Designing a minibinder against FliT

The target is the flagellar protein FliT from Methylicorpusculum.

Target sequence: MNAATLEQALDLTEQMLMLALQQEWEQLNQLEALQRETIQSFFNQGAVLTQNDQSLIIKINSLLDQVIALSEDQMHSLNDQMTQMKKGRAAAKAYGQGEP

Starting binder: EEEKEEIEEEIEEVKEKAEEIKDVVKSPESLTLKEVFEFIQEVREQLRKLMEIAEKALELNDPEAIKIAEYWSDFLFELLEALNEKLEEILKQ

Predicted starting complex, target first:
Amino acid sequence: MNAATLEQALDLTEQMLMLALQQEWEQLNQLEALQRETIQSFFNQGAVLTQNDQSLIIKINSLLDQVIALSEDQMHSLNDQMTQMKKGRAAAKAYGQGEP
Amino acid sequence: EEEKEEIEEEIEEVKEKAEEIKDVVKSPESLTLKEVFEFIQEVREQLRKLMEIAEKALELNDPEAIKIAEYWSDFLFELLEALNEKLEEILKQ
């Protein structure tokens, strides 16, 4: 009844992508643990992979790549925020405080 | 100061894992589908940790920590691409 399937993993992965698009990173982290367990349980069953299984693995991996791309975009955004904070402070000193 | 030490420890843990995965990727030993997918997921977990580290570093106004997190993110992304190629090779057979 509780046998893990790649279809269950796909459903979890689709939910992860939706959470990443919504920038719900904490909920994504919780779901990621379950998604990893589901995939591990599937492979631990030792079943021979069908062509349908291979198609599901490809789709799951493609969706996970999209989740990571969104995470990379967030990393760049954080780095940009830090850079803008430094430029803002330097500009304020040169323009506003350094002149008076 | 304790939060900055925690960030440094988290970065070191990511570095150690990233170097371990690099050794596996460069090894001539073939990997099973299960092993490749497990390493792919581990890389993704480490990338997520680096994003959390960067968020903490921004709050602490620590630009060096953000640069280090970005460096290891780029490192792990290259490993992810290599692992994805291995995955595709296994599935085409």
């Amino acid at each position: 009844m509780n046998a893990a399937t790649l279809e269950q993993a796909l459903d979890l992965t689709e939910q992860m992508l939706m959470l990443a698009l919504q920038q719900e990173w904490e909920q994504l982290n919780q779901l990621e643990a379950l998604q990893r367990e589901t995939i591990q349980s599937f492979f631990n069953q030792g079943a021979v992979l069908t062509q349908n299984d291979q198609s599901l693995i490809i789709k799951i991996n493609s969706l996970l790549d999209q989740v990571i791309a969104l995470s990379e975009d967030q990393m760049h955004s954080l780095n940009d925020q830090m850079t803008q904070m430094k430029k803002g402070r330097a500009a304020a000193k040169a323009y506003g405080q350094g002149e008076p | 100061e304790e939060e900055k030490e925690e960030i440094e420890e988290e970065i070191e843990e990511v570095k150690e894992k990233a170097e371990e995965i690099k050794d596996v990727v460069k090894s001539p030993e073939s990997l099973t589908l299960k092993e490749v997918f497990e390493f792919i997921q581990e890389v993704r977990e480490q990338l997520r940790k680096l994003m959390e580290i960067a968020e903490k570093a921004l709050e602490l106004n620590d630009p060096e920590a953000i640069k280090i997190a970005e460096y290891w993110s780029d490192f792990l992304f290259e490993l992810l691409e290599a692992l994805n190629e291995k995955l595709e090779e296994i599935l085409k057979q």

Every structure and outcome here is a model's prediction, untested by experiment.

Binder Leu33 rests against FliT's Phe43 and Leu49. What does the swap L33K do to the starting design, our first baseline?

Result: Predicted affinity decreases, and the model cannot place the binder with confidence. A charge probably suits this oily patch poorly. The baseline stays, as it does unless a design improves on it.

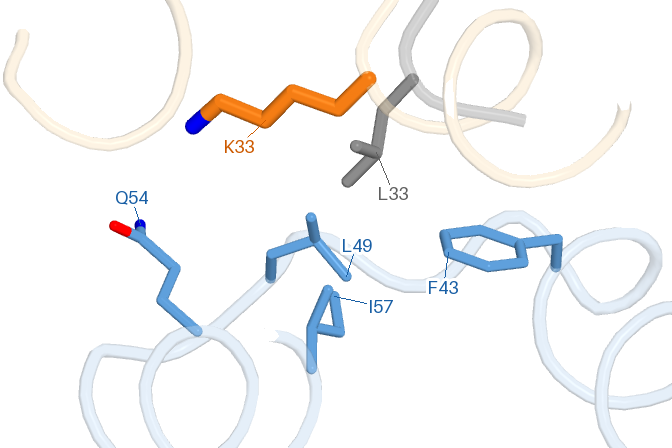
L33K beside target Phe43 and Leu49, with the old side chain gray, the new one orange and target residues blue. The close-ups each come from a single predicted structure, whose polar contacts are dashed; the description keeps to bonds found in a majority of the models.

Binder Ala69 touches target Met75. What happens with A69L?

Result: The modelled interaction is about as strong as before. Leucine finds no steady partner, and contacts with target Gln81 and Met82 are lost elsewhere.

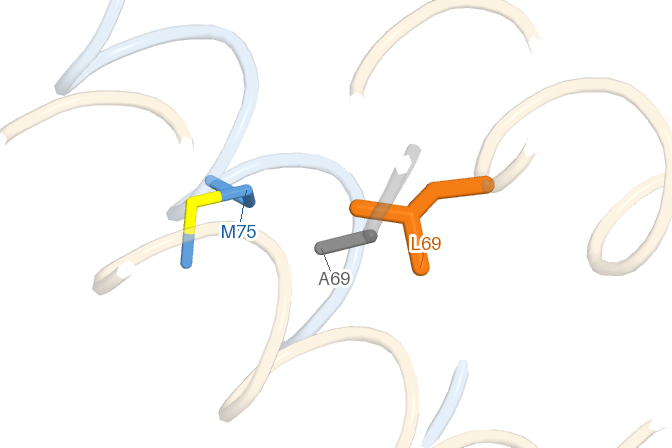
A69L near target Met75.

Binder Met51 lies against target Trp25, Ser71 and Gln74. How does M51Y fare?

Result: Predicted affinity hardly moves. Tyrosine meets target Ser71, Glu72 and Met75 and hydrogen-bonds to the Glu72 backbone, apparently an even trade.

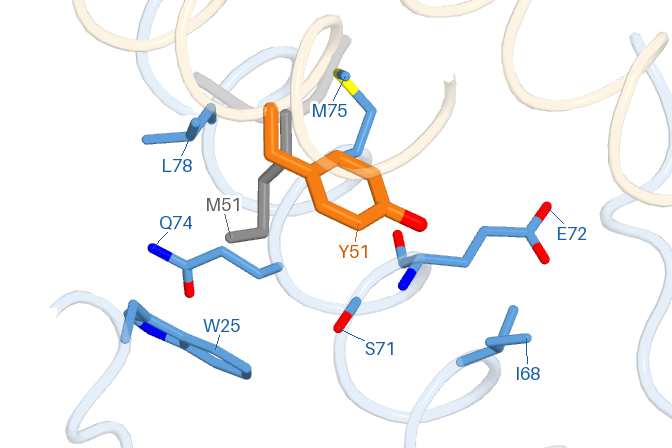
M51Y among target Trp25, Ser71, Glu72, Gln74 and Met75.

Binder Arg48 touches target Leu28 and, like binder Glu52, hydrogen-bonds to target Asn29. What about R48M/E52S?

Result: The calculation shows no clear preference. Methionine touches target Leu28 and Asn29, serine has no steady contact, and the hydrogen bonds go. Nonpolar packing may offset their loss.

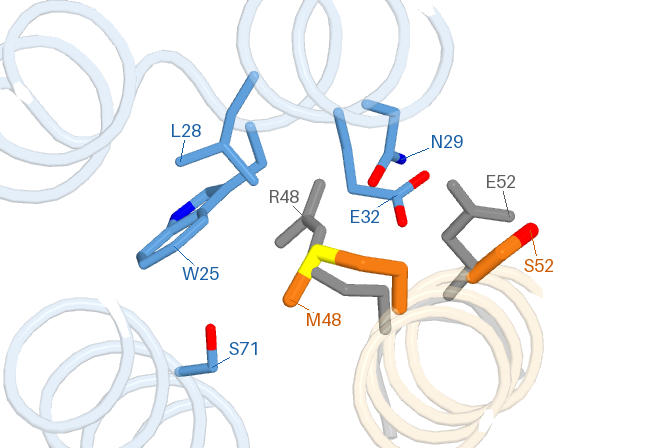
R48M/E52S near target Leu28 and Asn29.

Back at binder Ala69, beside target Met75, what does A69W bring?

Result: The predicted effect is negative. Tryptophan still touches Met75, but hydrogen bonds to target Asn29 and His76 disappear elsewhere. Its ring, bulkier than the tolerated leucine, may shift the binder.

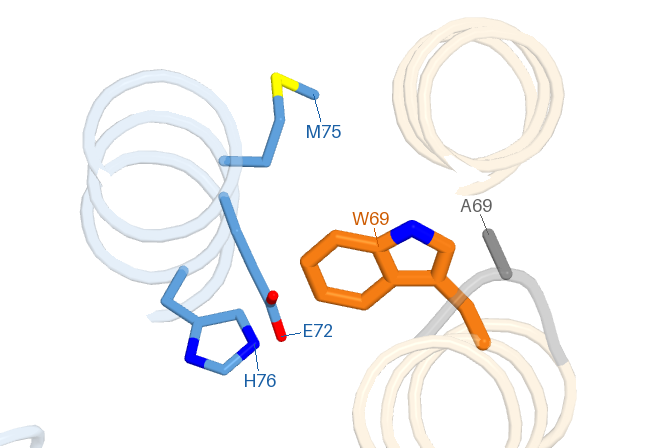
A69W with target Glu72, Met75 and His76.

Binder Asn84 hydrogen-bonds to target Asn61 and Asp65. What follows from N84D?

Result: The modelled interaction gets stronger, and N84D enters the baseline. Aspartate keeps the bond to Asn61 but sits near the like-charged Asp65, while binder Met51 gains contact with target Met75. These contacts do not readily explain the gain.

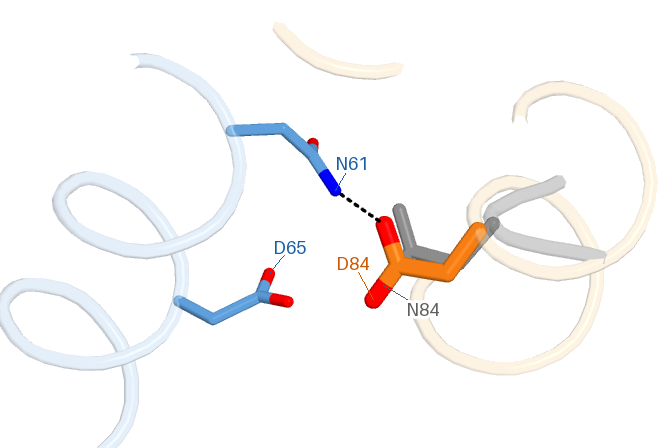
N84D facing target Asn61 and Asp65.

Binder Pro63 touches target Met82 and Lys86, and binder Asp84 bonds to target Asn61. How does P63I/D84A compare?

Result: This design is less likely to bind, by the model. Isoleucine keeps proline's partners, alanine only grazes Asn61, and a salt bridge from binder Arg48 to target Glu32 goes. The missing hydrogen bond may matter, though neither swap is tested alone.

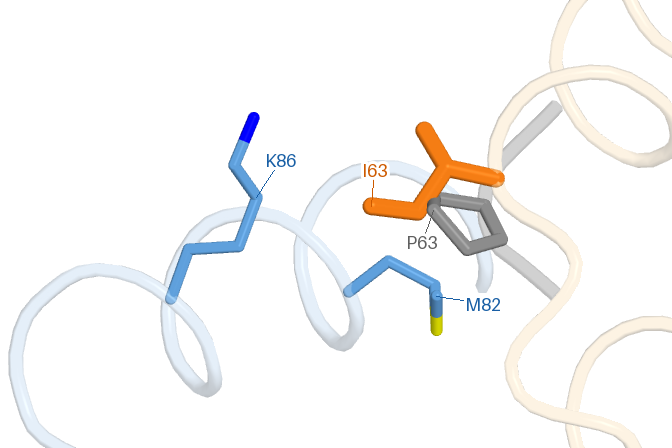
P63I beside target Met82 and Lys86.

What if binder Pro63, against target Met82 and Lys86, takes the lone swap P63E?

Result: The predicted effect is roughly neutral, so proline stays. Glutamate touches the same residues, forming no salt bridge with Lys86 despite their opposite charges.

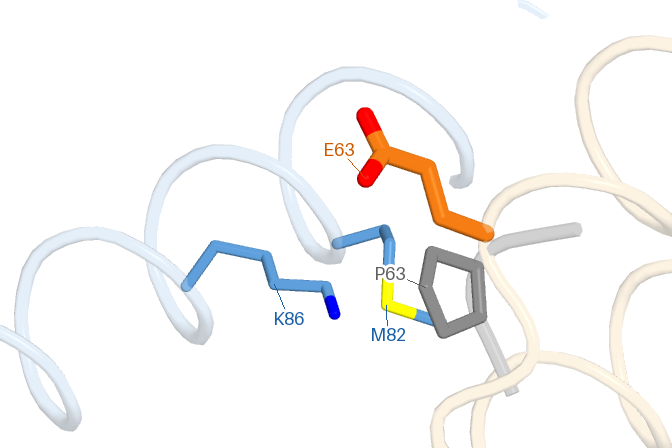
P63E beside target Met82 and Lys86.

In this baseline, binder Arg48 touches target Asn29 and pairs with target Glu32. Where does R48L lead?

Result: Predicted affinity increases, and R48L is carried forward. Leucine nestles among target Trp25, Leu28, Glu32 and Ile68. Filling this largely hydrophobic patch seems worth more than the salt bridge. Shape may count too, since the earlier methionine did not engage Trp25 or Ile68.

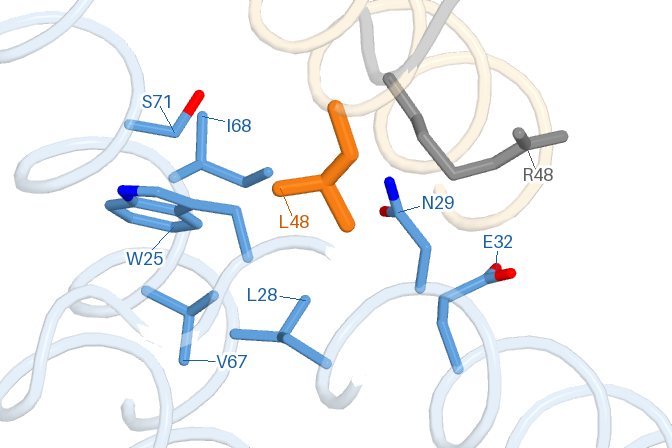
R48L among target Trp25, Leu28, Glu32 and Ile68.

Binder Leu48 occupies that patch, while binder Glu38 just brushes target Gln40. What comes of E38P/L48Q?

Result: The calculation disfavors the pair. Glutamine retains only target Glu32, proline has no steady partner, and binder Lys34 loses its bond to target Asn44. Lost hydrophobic contact and proline's strain on the helix could both contribute.

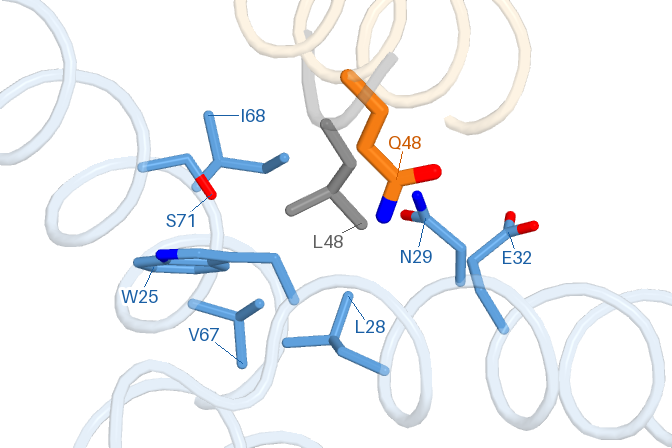
L48Q among target Trp25, Leu28, Glu32 and Ile68.

Binder Ser73 hydrogen-bonds to target Glu72. What if it changes along with the same binder leucine, in L48P/S73E?

Result: The modelled interaction gets far weaker. Proline touches only target Asn29, glutamate lies against target Glu72 and Met75, and binder Arg44 trades target Asn61 and Asp65 for Glu32. A distorted helix and repulsion between glutamates are both plausible causes.

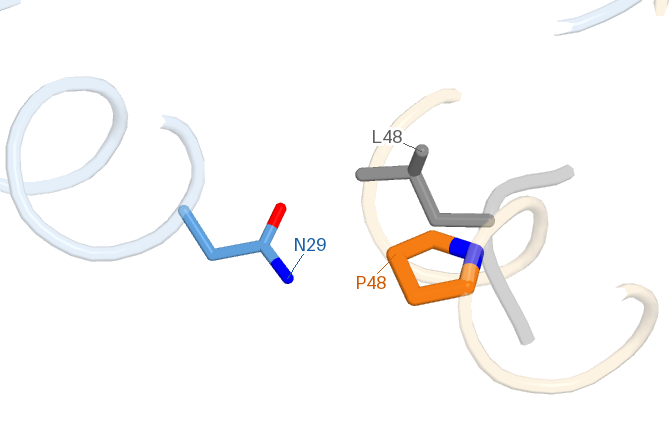
L48P near target Asn29, with the old binder overlaid on the new pose.

Binder Phe77 leans on target Ile68 and Glu72. What is the effect of F77V?

Result: Predicted affinity is about level. Valine keeps only Glu72, which suggests the ring's contact with Ile68 is dispensable.

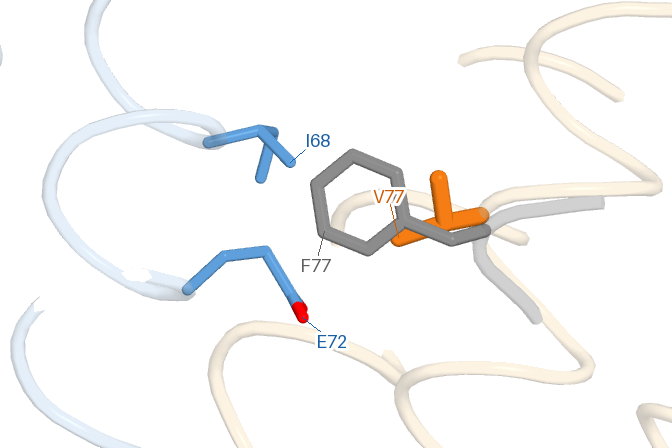
F77V with target Ile68 and Glu72.

Binder Ile40 and Leu50 skim target Asn61 and Met75, respectively. How about I40M/L50I?

Result: By the model, binding is about as likely as before. Both new side chains remain marginal to the interface, which probably explains why.

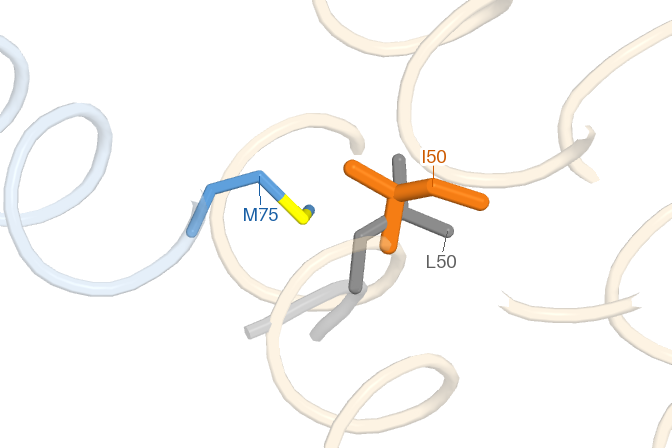
L50I near target Met75.

Binder Leu58 meets target Gln81 and Met82, while binder Leu50 skims target Met75. What does L50A/L58E do?

Result: Predicted affinity falls. Alanine stays marginal, and glutamate scarcely reaches target Leu78, Gln81 and Met82. Charge may suit this greasy stretch poorly, or alanine may loosen the binder's own packing.

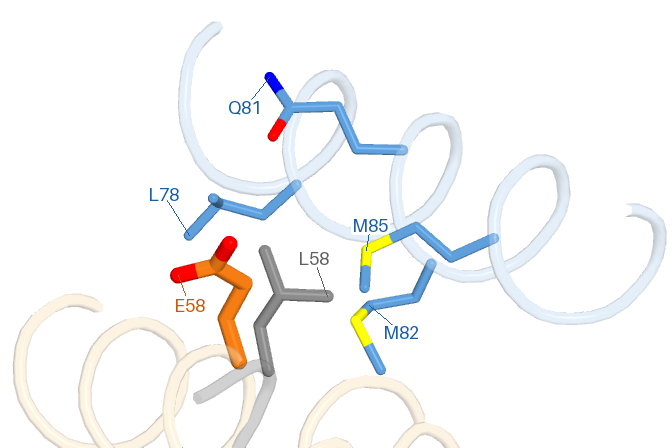
L58E near target Leu78, Gln81 and Met82.

Binder Glu55 hydrogen-bonds to target Gln74 and touches target Leu78. What happens when it changes with the peripheral binder Leu50, in L50I/E55S?

Result: The modelled interaction weakens. Isoleucine stays peripheral, while serine loses the bond and only grazes Leu78. Since L50I was tolerated in another pairing, the short serine is the likelier cause.

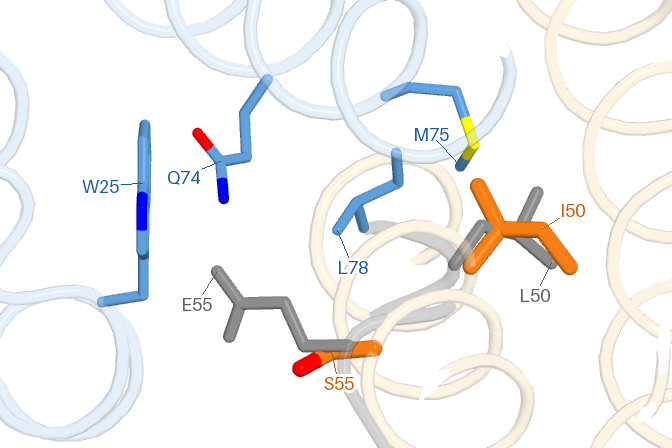
L50I/E55S with target Gln74, Met75 and Leu78.

Binder Glu9 has no lasting contact with FliT, and binder Pro63 now touches only target Met82. How does E9K/P63E fare?

Result: The calculation favors this design, and both swaps join the baseline. Lysine stays off the interface, while glutamate touches Met82 and forms a salt bridge with target Lys86. That bridge may help, but P63E alone was neutral on an earlier baseline, so E9K or the changed context may matter.

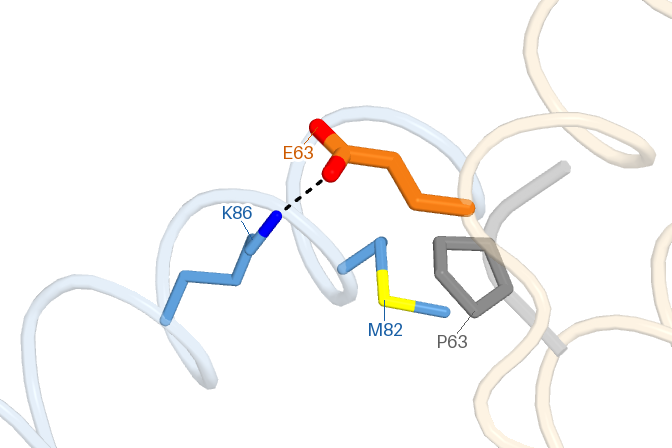
P63E with target Met82 and Lys86.

Binder Phe37 sits among target Ile39, Phe43, Ile57 and Asn61, the last also brushed by binder Ile40. What about F37P/I40V?

Result: Predicted affinity decreases sharply. Neither new residue holds a contact with FliT. The likely reasons are an emptied hydrophobic patch and a proline within a helix, although valine's share cannot be separated.

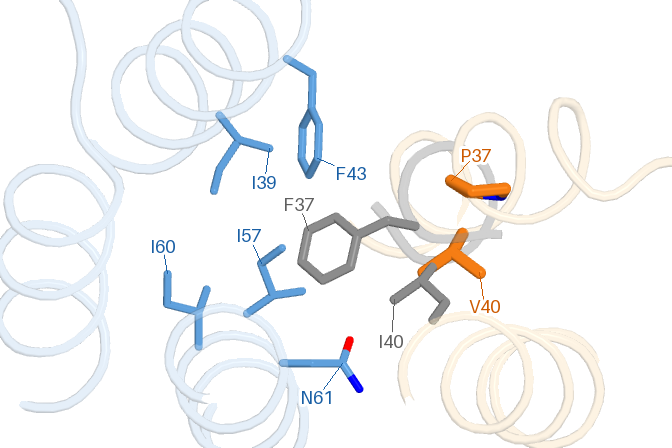
F37P/I40V near target Ile39, Phe43, Ile57 and Asn61.

Binder Glu52 now only grazes target Asn29, and binder Ile66 touches target Asn79 and Met82. What does E52V/I66L bring?

Result: The predicted effect is positive, and both swaps are kept. Valine meets target Trp25 and Glu26, while leucine adds target Leu78 and a backbone hydrogen bond with Asn79. Either swap, or both, may help by covering more nonpolar surface.

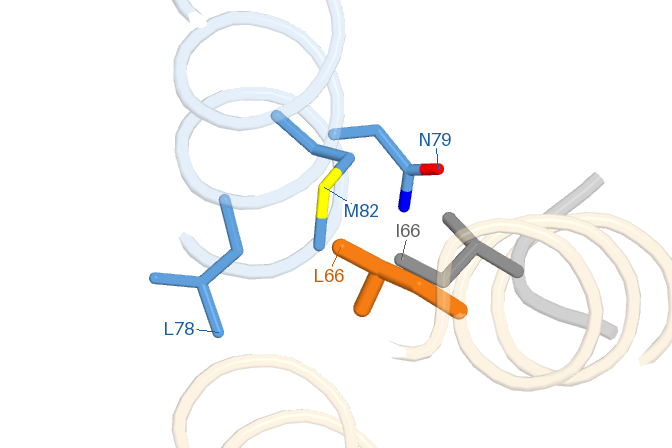
I66L beside target Leu78, Asn79 and Met82.

The best design overall carries E9K/R48L/E52V/P63E/I66L/N84D. The calculation favors it far above the start and predicts its interface with confidence.

Final binder: EEEKEEIEKEIEEVKEKAEEIKDVVKSPESLTLKEVFEFIQEVREQLLKLMVIAEKALELNDEEALKIAEYWSDFLFELLEALDEKLEEILKQ

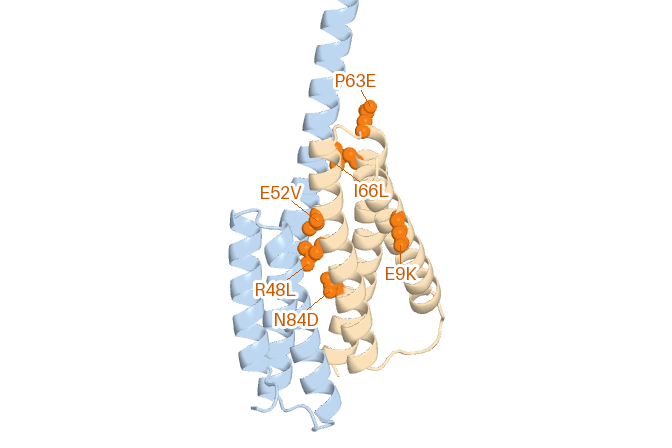
The final complex, with FliT pale blue, the binder pale orange and side chains changed from the start as orange spheres.

What, then, does FliT want from a binder? The predictions favor hydrophobic side chains along two binder helices: Leu33 and Phe37 around target Phe43, Leu48 in the patch formed by target Trp25, Leu28 and Ile68, and probably Leu58 by target Met82. Binder Val52 and Leu66, favored as a pair, extend this surface.

Among polar binder residues, the predictions favor Asp84 facing target Asn61, probably a glutamate at position 55, and possibly Glu63 opposite target Lys86, which gained only alongside E9K. They disfavor lysine at binder position 33, tryptophan at 69, and designs that put glutamine at 48, glutamate at 58, or proline at 37, 38 or 48.